Editing an antibody Fv against a Flavobacterium GIY-YIG domain

The target was a GIY-YIG domain-containing protein from Flavobacterium, and the sequence used may represent one domain of it. The site combined exposed strands, hydrophobic helical surfaces and adjoining loops. Nothing was tested at the bench, and all structures and changes in binding came from computation.

Target sequence: MKFYYVYILRCFDGTFYTGITNNVEARLNQHNAGLNPESYTYTRRPVNLEYIQEFTDPAQAIAFEKKFKKWSKAKKEALIKNDFDAIQALAECRNASHSKYKP

Starting Fv: VH: QVQLQESGPGLVKPSETLSLTCTVSGGKISNNRWSWIRQPPGKGLEWIGYIQFLLITFYNPSLKSRVTISVDTAKNQFSLNLNSVTAADTAVYYCARSRNTPSRSTGRVYYMSVWGQGTPVTVSS VL: DIVMTQSPLSLPVTPGEPASMSCRSSQSLVFIFGKTLLDWYLQKPGQSPQLLIYLASNRFSGVSDRFSGSGSGTNFTLKISRVEAEDVGVYYCMQSRIIPSTFGPGTKVDIK

Folding the sequences together gives this model.
């Protein structure tokens, strides 16, 4: 049985990085070692693992990663704190704003 | 302090669908991992499945073709549907909440810290 | 599936004396950062299960310090330093490392 992990790192500058891997410990070490100079995390080291979700279905893992990559910093903070009520409130506040740019 | 209470019919006819609801009080259901576990009379515990993060469900492969776990956030409830029941599905059914520990370095770990009282279900012809 | 076994299946005890029971998994329960995904539950007669120990060795809040868990990998032990009448029931180990989560068959603790 192979495992896939979707993870969130907190970077030194306070921003978040979302990734997917089959080996989270090795990938975290690679981020902090700076093995990929083109990575978002290269100039923002050290990074800390703040969230992980295990999957056995790679399609589920990929879909989950894509969803998380679009999340705001505030939503990711709420997820890390296990505050799903705050996540829902943040989404509703955005939807309830009086935006004039409806398509 | 979170409390869980199972509800549903105690008697279900063979081939019909067993439907149970777990009502959560003292906390919001949108948090944590929410599990169903069952125990046949005089037997051990069997994990049925859980719903986590509202988007992720996992089921025991032995039941996967017949089971659905769902959430009603407005009612602060989660539910179990088990189709096509037989006498082998007679059991006490428990709901449980698994709390995670937020961790800066280790990710999430879950353990079932709160259980409902259990609701007996008999499948009888 | 990970098969969980427990020994003994029946454990008669005398109040005031220590008790020990074991649990074994067919595969390692070690997760990332060395966490062992093994929990212990007590089901007292007529009650729902209650969590005693999580992550092999951590006592859950409110659980008596008479209970201790140990082990890693595939072999685990639950100890009661001094058995009390309230400790009667069935003790289950459970793994959450691999879906489906699986319970052991239980160790039934009874007063002699």
């Amino acid at each position: 049985m192979k495992f896939y992990y979707v993870y969130i790192l907190r970077c030194f500058d306070g921003t978040f990085y979302t990734g997917i891997t089959n080996n989270v410990e090795a990938r975290l070490n690679q981020h902090n070692a700076g093995l990929n100079p083109e990575s978002y995390t290269y100039t923002r080291r050290p990074v800390n693992l703040e969230y992980i979700q295990e999957f056995t279905d790679p399609a589920q893992a990929i879909a989950f990663e894509k969803k998380f990559k679009k999340w705001s910093k505030a939503k990711k903070e709420a997820l890390i704190k296990n505050d799903f009520d705050a996540i829902q409130a943040l989404a509703e506040c955005r939807n309830a704003s009086h935006s004039k740019y409806k398509p | 302090q979170v409390q869980l209470q199972e509800s549903g019919p105690g008697l279900v006819k063979p081939s019909e669908t067993l439907s149970l609801t777990c009502t959560v009080s003292g906390g919001k259901i949108s948090n944590n991992r929410w599990s169903w576990i069952r125990q046949p009379p005089g037997k051990g515990l069997e994990w049925i499945g859980y719903i986590q993060f509202l988007l992720i469900t996992f089921y025991n492969p032995s039941l996967k073709s017949r089971v659905t776990i769902s959430v009603d956030t407005a009612k602060n409830q989660f539910s179990l549907n088990l189709n096509s029941v037989t006498a082998a599905d007679t059991a006490v059914y428990y709901c449980a909440r698994s709390r995670n520990t937020p961790s800066r370095s280790t990710g999430r770990v879950y353990y079932m810290s709160v259980w409902g009282q259990g609701t007996p279900v008999t499948v009888s012809s | 599936d990970i098969v969980m076994t427990q020994s003994p299946l029946s454990l008669p005890v005398t109040p005031g004396e220590p008790a020990s029971m074991s649990c074994r998994s067919s595969q390692s329960l070690v997760f990332i950062f060395g966490k062992t995904l093994l929990d212990w539950y007590l089901q007292k007669p007529g009650q729902s299960p209650q969590l005693l120990i999580y992550l092999a060795s951590n006592r859950f809040s409110g659980v008596s310090d008479r209970f201790s868990g140990s082990g890693s990998g595939t072999n685990f032990t639950l100890k009661i330093s001094r058995v009390e009448a309230e400790d009667v029931g069935v003790y289950y180990c459970m793994q959450s490392r691999i879906i489906p989560s699986t319970f052991g068959p239980g160790t039934k603790v009874d007063i002699k």

Numbering runs sequentially along each chain. Binder residues carry the prefix VH or VL, and residues without one belong to the target. Each variant was compared with its parent, the best design up to that point.

In the starting model, VH Phe53 and VH Ile56 of CDR-H2 met a hydrophobic surface that included Phe55, Phe64 and Leu79. CDR-H1 and CDR-H3 reached the region from Ile80 to Asp85. CDR-L1 lay against Tyr5, Val24, Glu25 and Leu49, and CDR-L3 against Phe3 and Glu54.

The first variant, VL Phe31Leu + Phe33Glu in CDR-L1, was predicted to bind worse. VL Phe31 had rested on Tyr5, while VL Phe33 had lain against Glu25 and Leu49 and made a backbone hydrogen bond to Glu25. The variant could not be placed reliably on the target. Trading an aromatic ring for a carboxylate near Glu25 was plausibly unfavorable, but the two edits could not be separated.

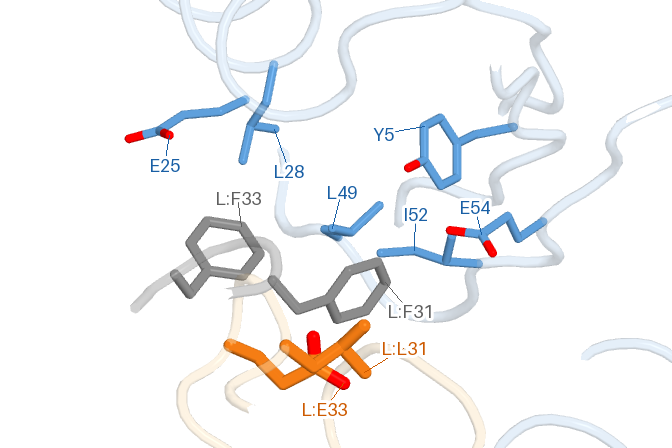
VL Phe31Leu + Phe33Glu near Tyr5, Glu25 and Leu49, with old side chains in gray, new ones in orange and target residues in blue. Here and below, any dashes link polar atoms that lie close in one sampled model; some don't hold up in repeat predictions, and the text doesn't count them.

VH Arg108Lys, in CDR-H3, left predicted binding about the same. Lysine kept the hydrogen bond to the Ile80 backbone but lacked arginine's packing against Tyr51. A long side chain able to donate that bond appeared sufficient, and the parent was retained.

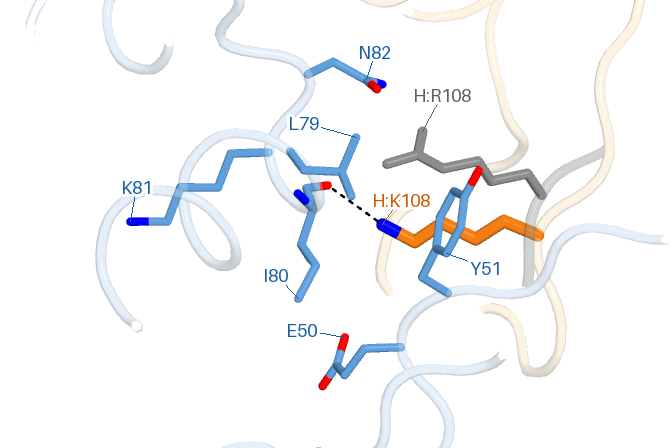
VH Arg108Lys with Tyr51, Ile80 and Asn82.

VH Asn31Asp, in CDR-H1, was also neutral in the model and was not kept. Asparagine had contacted Phe84 and hydrogen bonded to its backbone, whereas aspartate only grazed Asn82 and Phe84. VH Ile56 also left Phe55. New contacts, from VH Ser30 to Phe84 and from VH Arg108 to Asn82, may have offset these losses.

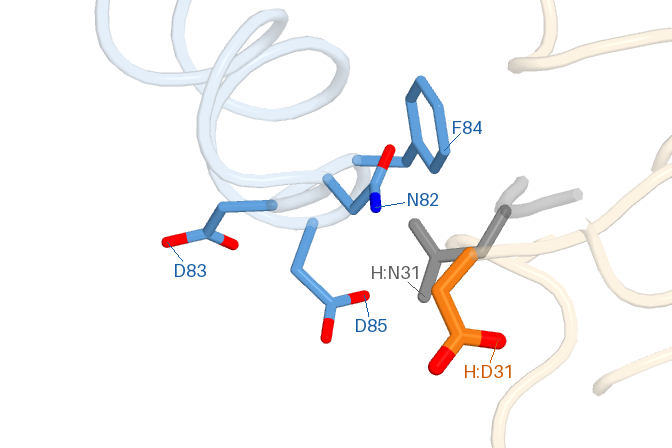
VH Asn31Asp beside Asn82, Asp83, Phe84 and Asp85.

VH Arg104Tyr + VL Phe31Leu gave a predicted loss. VH Arg104, in CDR-H3, had only skirted Asn48, Leu49 and Glu50, and VL Phe31 had contacted Tyr5. No dependable pose emerged. Sharing VL Phe31Leu with the first variant made that edit a suspect, although removing a positive charge near Glu50 could also have mattered.

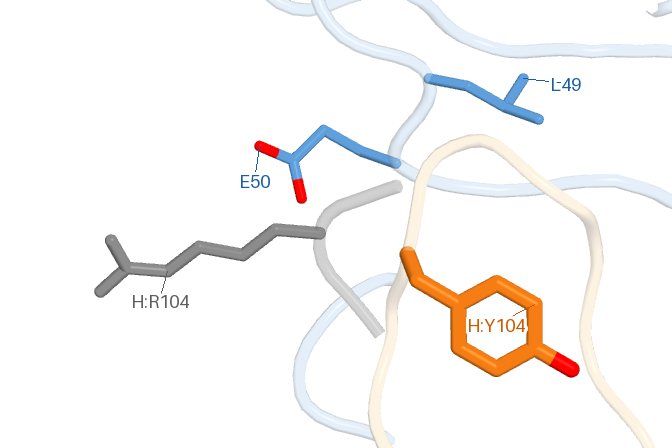
VH Arg104Tyr near Leu49 and Glu50, with the variant overlaid on the parent's pose.

VH Leu55Gly, in CDR-H2, was predicted to bind better and became the parent. Leucine had made only marginal contact with Phe64 and Lys67, and glycine made no persistent contact. The new interactions lay elsewhere: VH Leu54 met Phe64, VH Phe53 reached Ile87, and VH Arg33 formed a salt bridge with Glu54. Glycine's small size and backbone freedom may have let the loop seat its hydrophobic neighbors more closely.

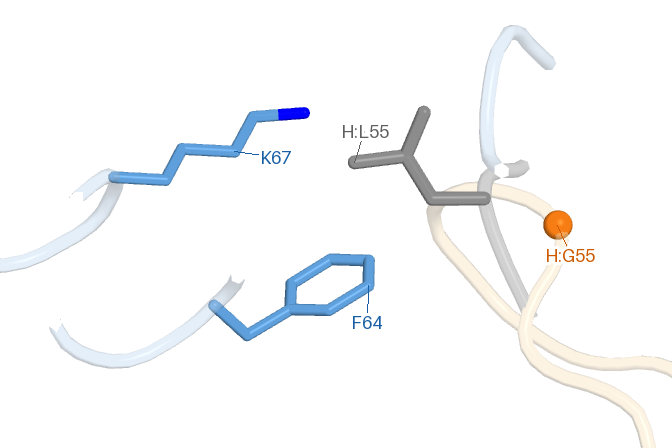
VH Leu55Gly with Phe64 and Lys67.

With the adjacent edit VH Leu54Gln, the Fv was less likely to bind, by the model. Leucine had nestled against Phe64, Phe68 and Trp71. Glutamine retained only Phe64 of these and added a hydrogen bond to Lys67, while VH Phe53 picked up Phe68. An exposed polar bond was probably poor compensation for nonpolar cover over an aromatic cluster.

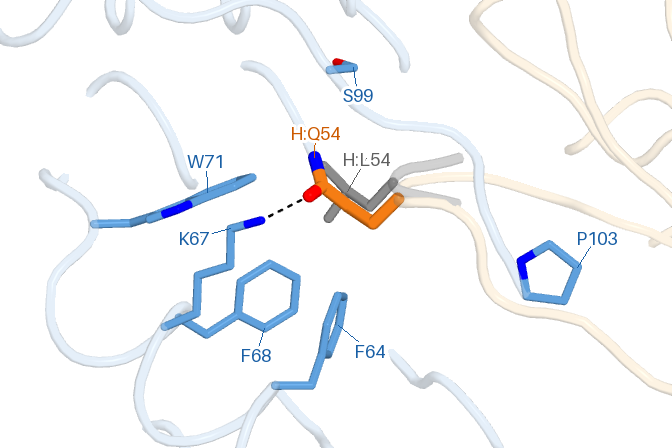
VH Leu54Gln among Phe64, Lys67, Phe68 and Trp71.

VL Ile99Ser, in CDR-L3, made no appreciable predicted difference, so the parent stood. Isoleucine had touched Met1, Phe3 and Thr56, whereas serine kept Phe3 and hydrogen bonded to Glu54. Elsewhere, VH Phe58 reached Phe3 and VL Ile32 reached Leu49, but the VH Arg33 salt bridge and the contact of VL Phe31 with Tyr5 disappeared. These exchanges seemed to balance.

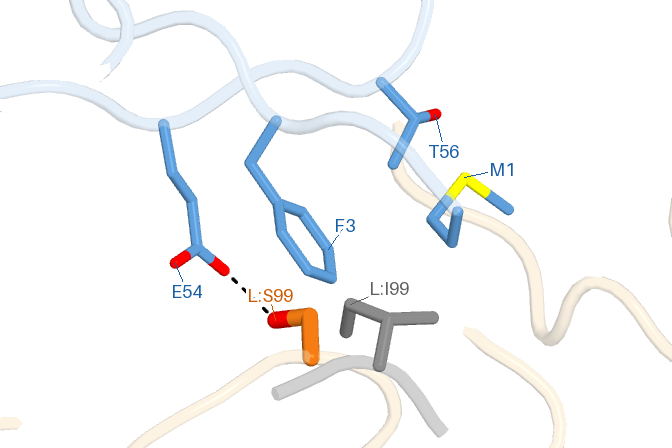
VL Ile99Ser with Met1, Phe3, Glu54 and Thr56.

A predicted loss followed VH Gly107Asn in CDR-H3. Glycine had just brushed Ile52, and asparagine found no lasting partner. The contacts did not explain the result, though the loop may have needed glycine's flexibility.

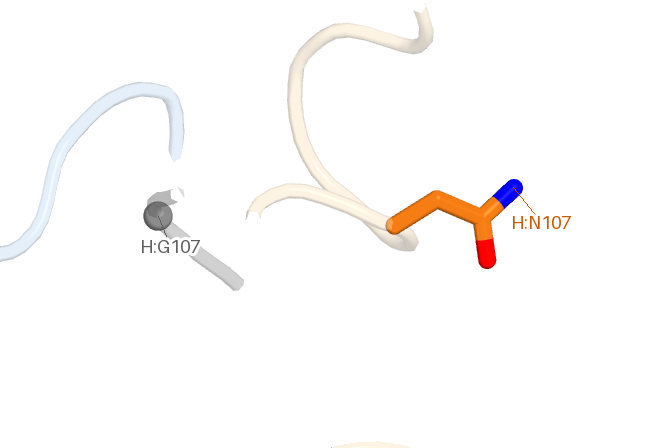
VH Gly107Asn, with the parent overlaid on the variant's pose and no target residue near enough to draw.

VL Phe33Ser was predicted to bind far worse. In this parent the CDR-L1 ring lay against Leu28 and Leu49, and without it the model found no convincing pose. Serine is too small and polar to cover two leucines, which suggested that the ring was an anchor. That reading also fitted the earlier loss in the variant containing VL Phe33Glu.

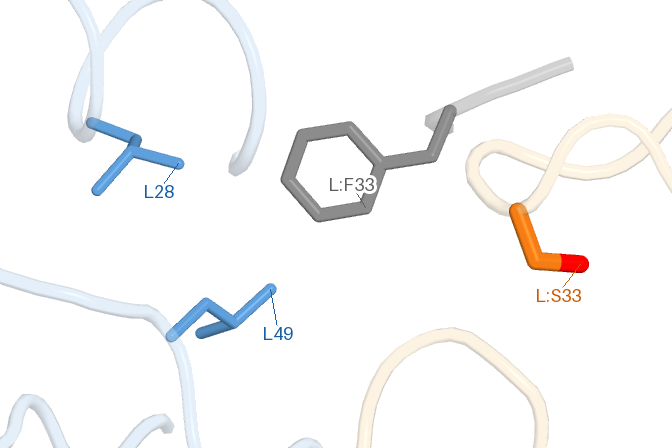
VL Phe33Ser beside Leu28 and Leu49.

VH Leu54Glu was modelled as binding worse. Glutamate stayed against Phe64 and formed a salt bridge with Lys67, but gave up leucine's contacts with Phe68 and Trp71. The pose shifted, and VH Phe53 lost Ile87. As with glutamine, pairing with the lysine apparently could not replace hydrophobic packing.

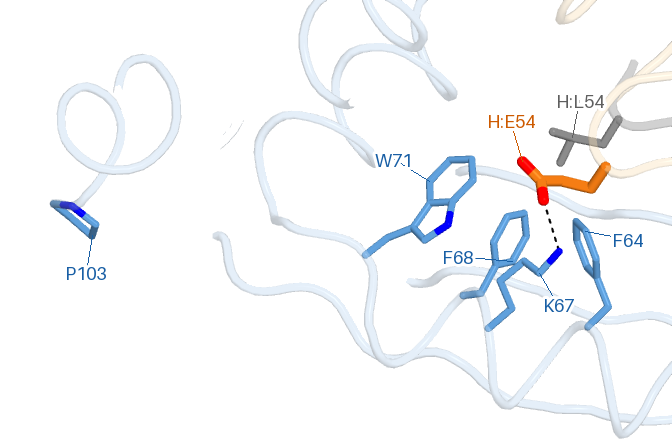
VH Leu54Glu among Phe64, Lys67, Phe68 and Trp71.

Predicted binding was essentially unchanged by VL Ile99Val, which was not adopted. The shorter side chain kept Phe3 but no longer reached Met1 or Thr56. VH Arg108 meanwhile gained contact with Ile52 and lost a hydrogen bond to the Leu79 backbone. Together with the serine result, this implied that isoleucine's full bulk was dispensable.

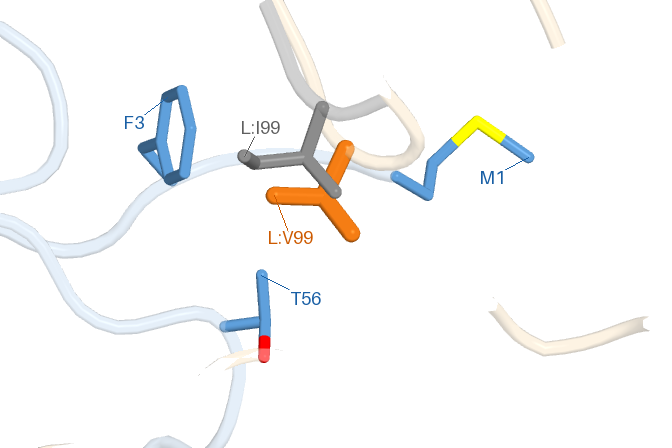
VL Ile99Val with Met1, Phe3 and Thr56.

VL Ile98Asn, also in CDR-L3, produced a predicted gain and was carried forward. Isoleucine had rested on Phe3, which asparagine scarcely touched, so the contacts did not account for the improvement. A polar side chain may simply have suited this partly exposed position better.

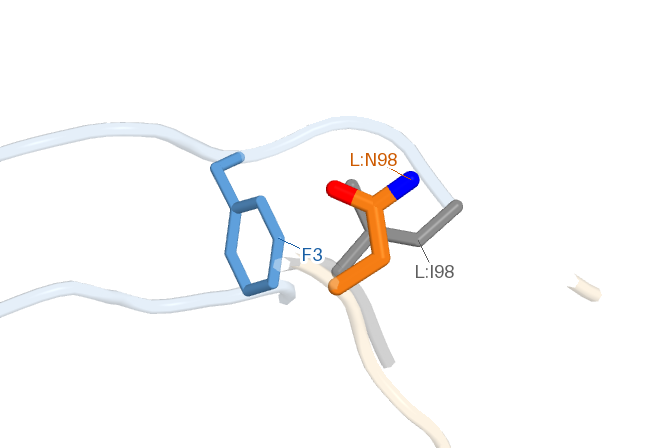
VL Ile98Asn next to Phe3.

VH Phe58Gln + VL Ile99Thr was more likely to bind, by the model, and became the next parent. In CDR-H2, VH Phe58 had lain across Glu54, Phe55 and Thr56. Glutamine stayed against Phe55 and hydrogen bonded to the backbones of Glu54 and Thr56, as well as to the Thr56 side chain. VL Thr99 exchanged isoleucine's contacts with Met1 and Phe3 for packing against Thr56, and bonded to Glu54 through both backbone and side chain.

Around them, VH Tyr50 switched its hydrogen bond from Glu54 to Gln53, the VH Thr57 backbone bonded to Gln60, and framework residue VH Pro61 met Met1. The VH Arg33 salt bridge and the contact of VL Phe33 with Leu28 were lost. The exposed strand edge appeared to favor hydrogen-bonding partners, although neither edit could be credited alone.

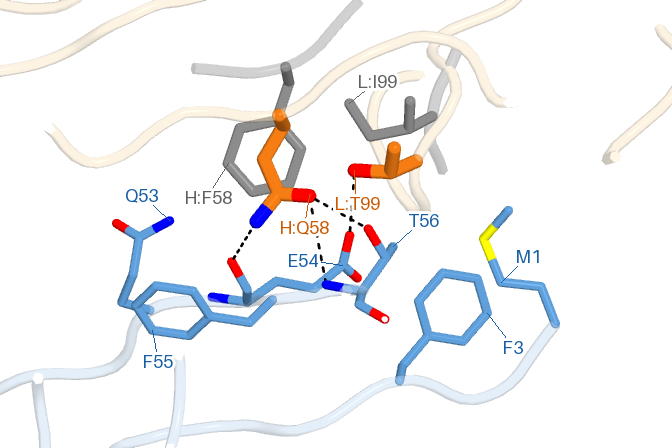
VH Phe58Gln + VL Ile99Thr with Met1, Phe3, Gln53, Glu54, Phe55 and Thr56.

VH Ile56Val + VL Thr99Trp brought a large predicted loss. In CDR-H2, valine kept Phe55 and Phe64 but lost isoleucine's contact with Gln53. Tryptophan lay against Phe3 and Thr56 and lacked threonine's hydrogen bonds to Glu54. VH Tyr50 lost its bond to Gln53, and VL Asn98 lost the contact with Phe3 and the bond to Tyr5 that it made in this parent, although the VH Arg33 salt bridge returned. The bulky indole may have disrupted the polar network, but the valine could also have contributed.

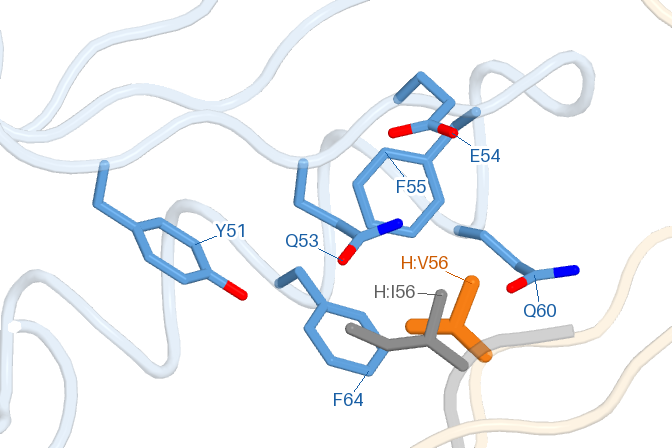
VH Ile56Val with Gln53, Phe55 and Phe64.

VH Thr106Asn, in CDR-H3, was predicted to bind about as well as the parent, which was kept. Threonine had no consistent target contact, and asparagine only brushed Leu49. The position probably lay too far toward the periphery for this exchange to matter.

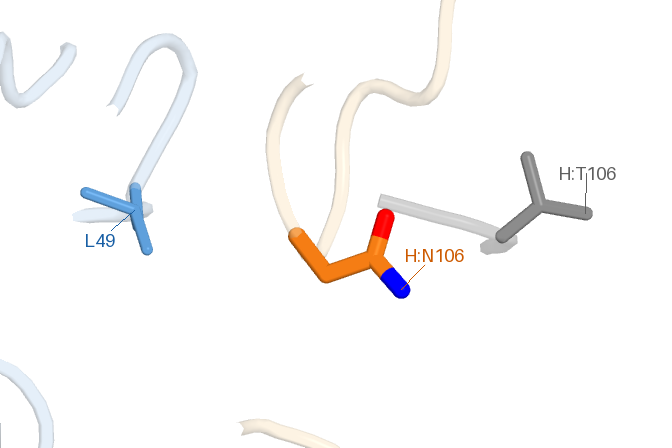
VH Thr106Asn near Leu49, with the parent overlaid on the variant's pose.

VH Phe53Ile + Leu54Ile + Asn100Leu was predicted to bind better and replaced the parent. VH Phe53 had contacted Leu79, Phe84 and Ile87, and VH Leu54 had contacted Phe64, Phe68 and Trp71. Both isoleucines instead converged on Phe84. In CDR-H3, VH Leu100 lay against Asn82, to which asparagine had hydrogen bonded.

Elsewhere, VH Asn31 bonded to the Phe84 backbone, VH Arg33 bonded to Gln53, and VH Arg108 reached Ile52. Hydrogen bonds were lost from VH Gln52 to Gln53, VH Gln58 to Thr56, and VH Arg108 to the Leu79 backbone. A closer fit around Phe84 may have outweighed those losses, but the share of each edit was unknown.

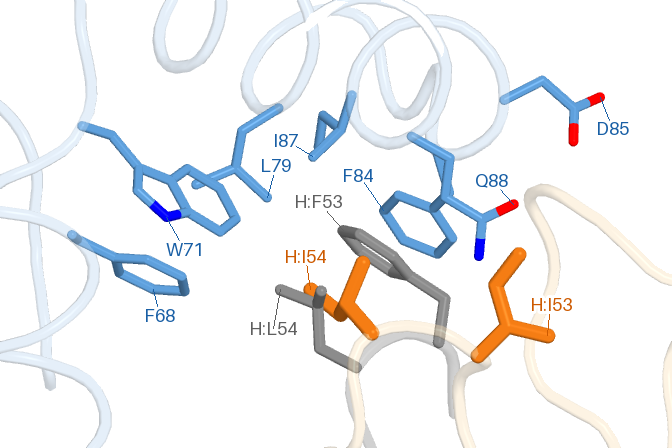
VH Phe53Ile + Leu54Ile with Phe68, Trp71, Leu79, Phe84 and Ile87.

For VH Ile54Thr + VH Tyr110Arg + VL Ile32Ser, the model predicted much worse binding. In the parent, VH Ile54 had contacted Phe84, VH Tyr110 in CDR-H3 had hydrogen bonded to Asn82, and VL Ile32 in CDR-L1 had rested on Val24. The variant had no trustworthy pose. The loss was consistent with the earlier polar substitutions at VH position 54, but three separate contact regions had changed together.

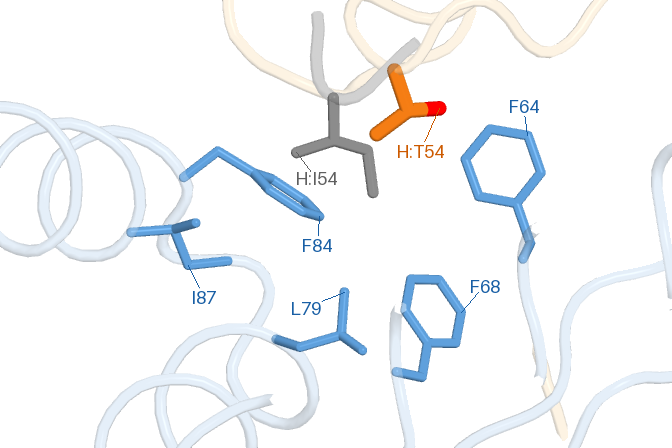
VH Ile54Thr with Phe64, Phe68, Leu79, Phe84 and Ile87.

The best design overall carried VH Phe53Ile + Leu54Ile + Leu55Gly + Phe58Gln + Asn100Leu and VL Ile98Asn + Ile99Thr. It was predicted to bind far better than the starting Fv, and its interface was modelled with confidence.

Final Fv: VH: QVQLQESGPGLVKPSETLSLTCTVSGGKISNNRWSWIRQPPGKGLEWIGYIQIIGITQYNPSLKSRVTISVDTAKNQFSLNLNSVTAADTAVYYCARSRLTPSRSTGRVYYMSVWGQGTPVTVSS VL: DIVMTQSPLSLPVTPGEPASMSCRSSQSLVFIFGKTLLDWYLQKPGQSPQLLIYLASNRFSGVSDRFSGSGSGTNFTLKISRVEAEDVGVYYCMQSRNTPSTFGPGTKVDIK

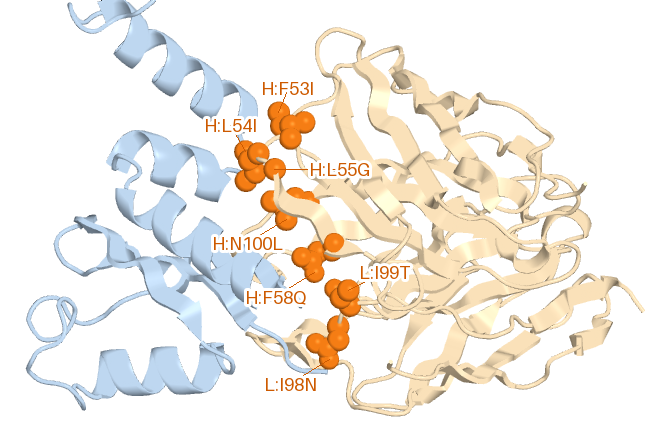
The final complex, with the target in pale blue, the binder in pale orange and side chains that differ from the start as orange spheres.

Taken together, the predictions favored hydrophobic anchors flanking a polar center. The anchors were aliphatic side chains at VH 53 and 54 against Phe84, VH Ile56 against Phe55 and Phe64, and an aromatic ring at VL 33 against Leu49. VL Phe31 and VL Ile32 added cover over Ile52 and Val24. In the center, Gln53 was met by VH Arg33 and VH Tyr50, and Glu54 by small polar residues at VL 98 and 99, with glutamine at VH 58 favored alongside VL Thr99. The region from Ile80 to Phe84 took hydrogen bonds from VH Asn31, VH Arg108 and VH Tyr110, and lysine was tolerated at VH 108. Glycine was preferred to the alternatives tried at VH 55 and 107.

The predictions disfavored polar or charged residues at VH 54, even when they paired with Lys67, and removal of the ring at VL 33. Leucine at VL 31, valine at VH 56 and tryptophan at VL 99 also warranted caution, although each lost only in combination with another edit.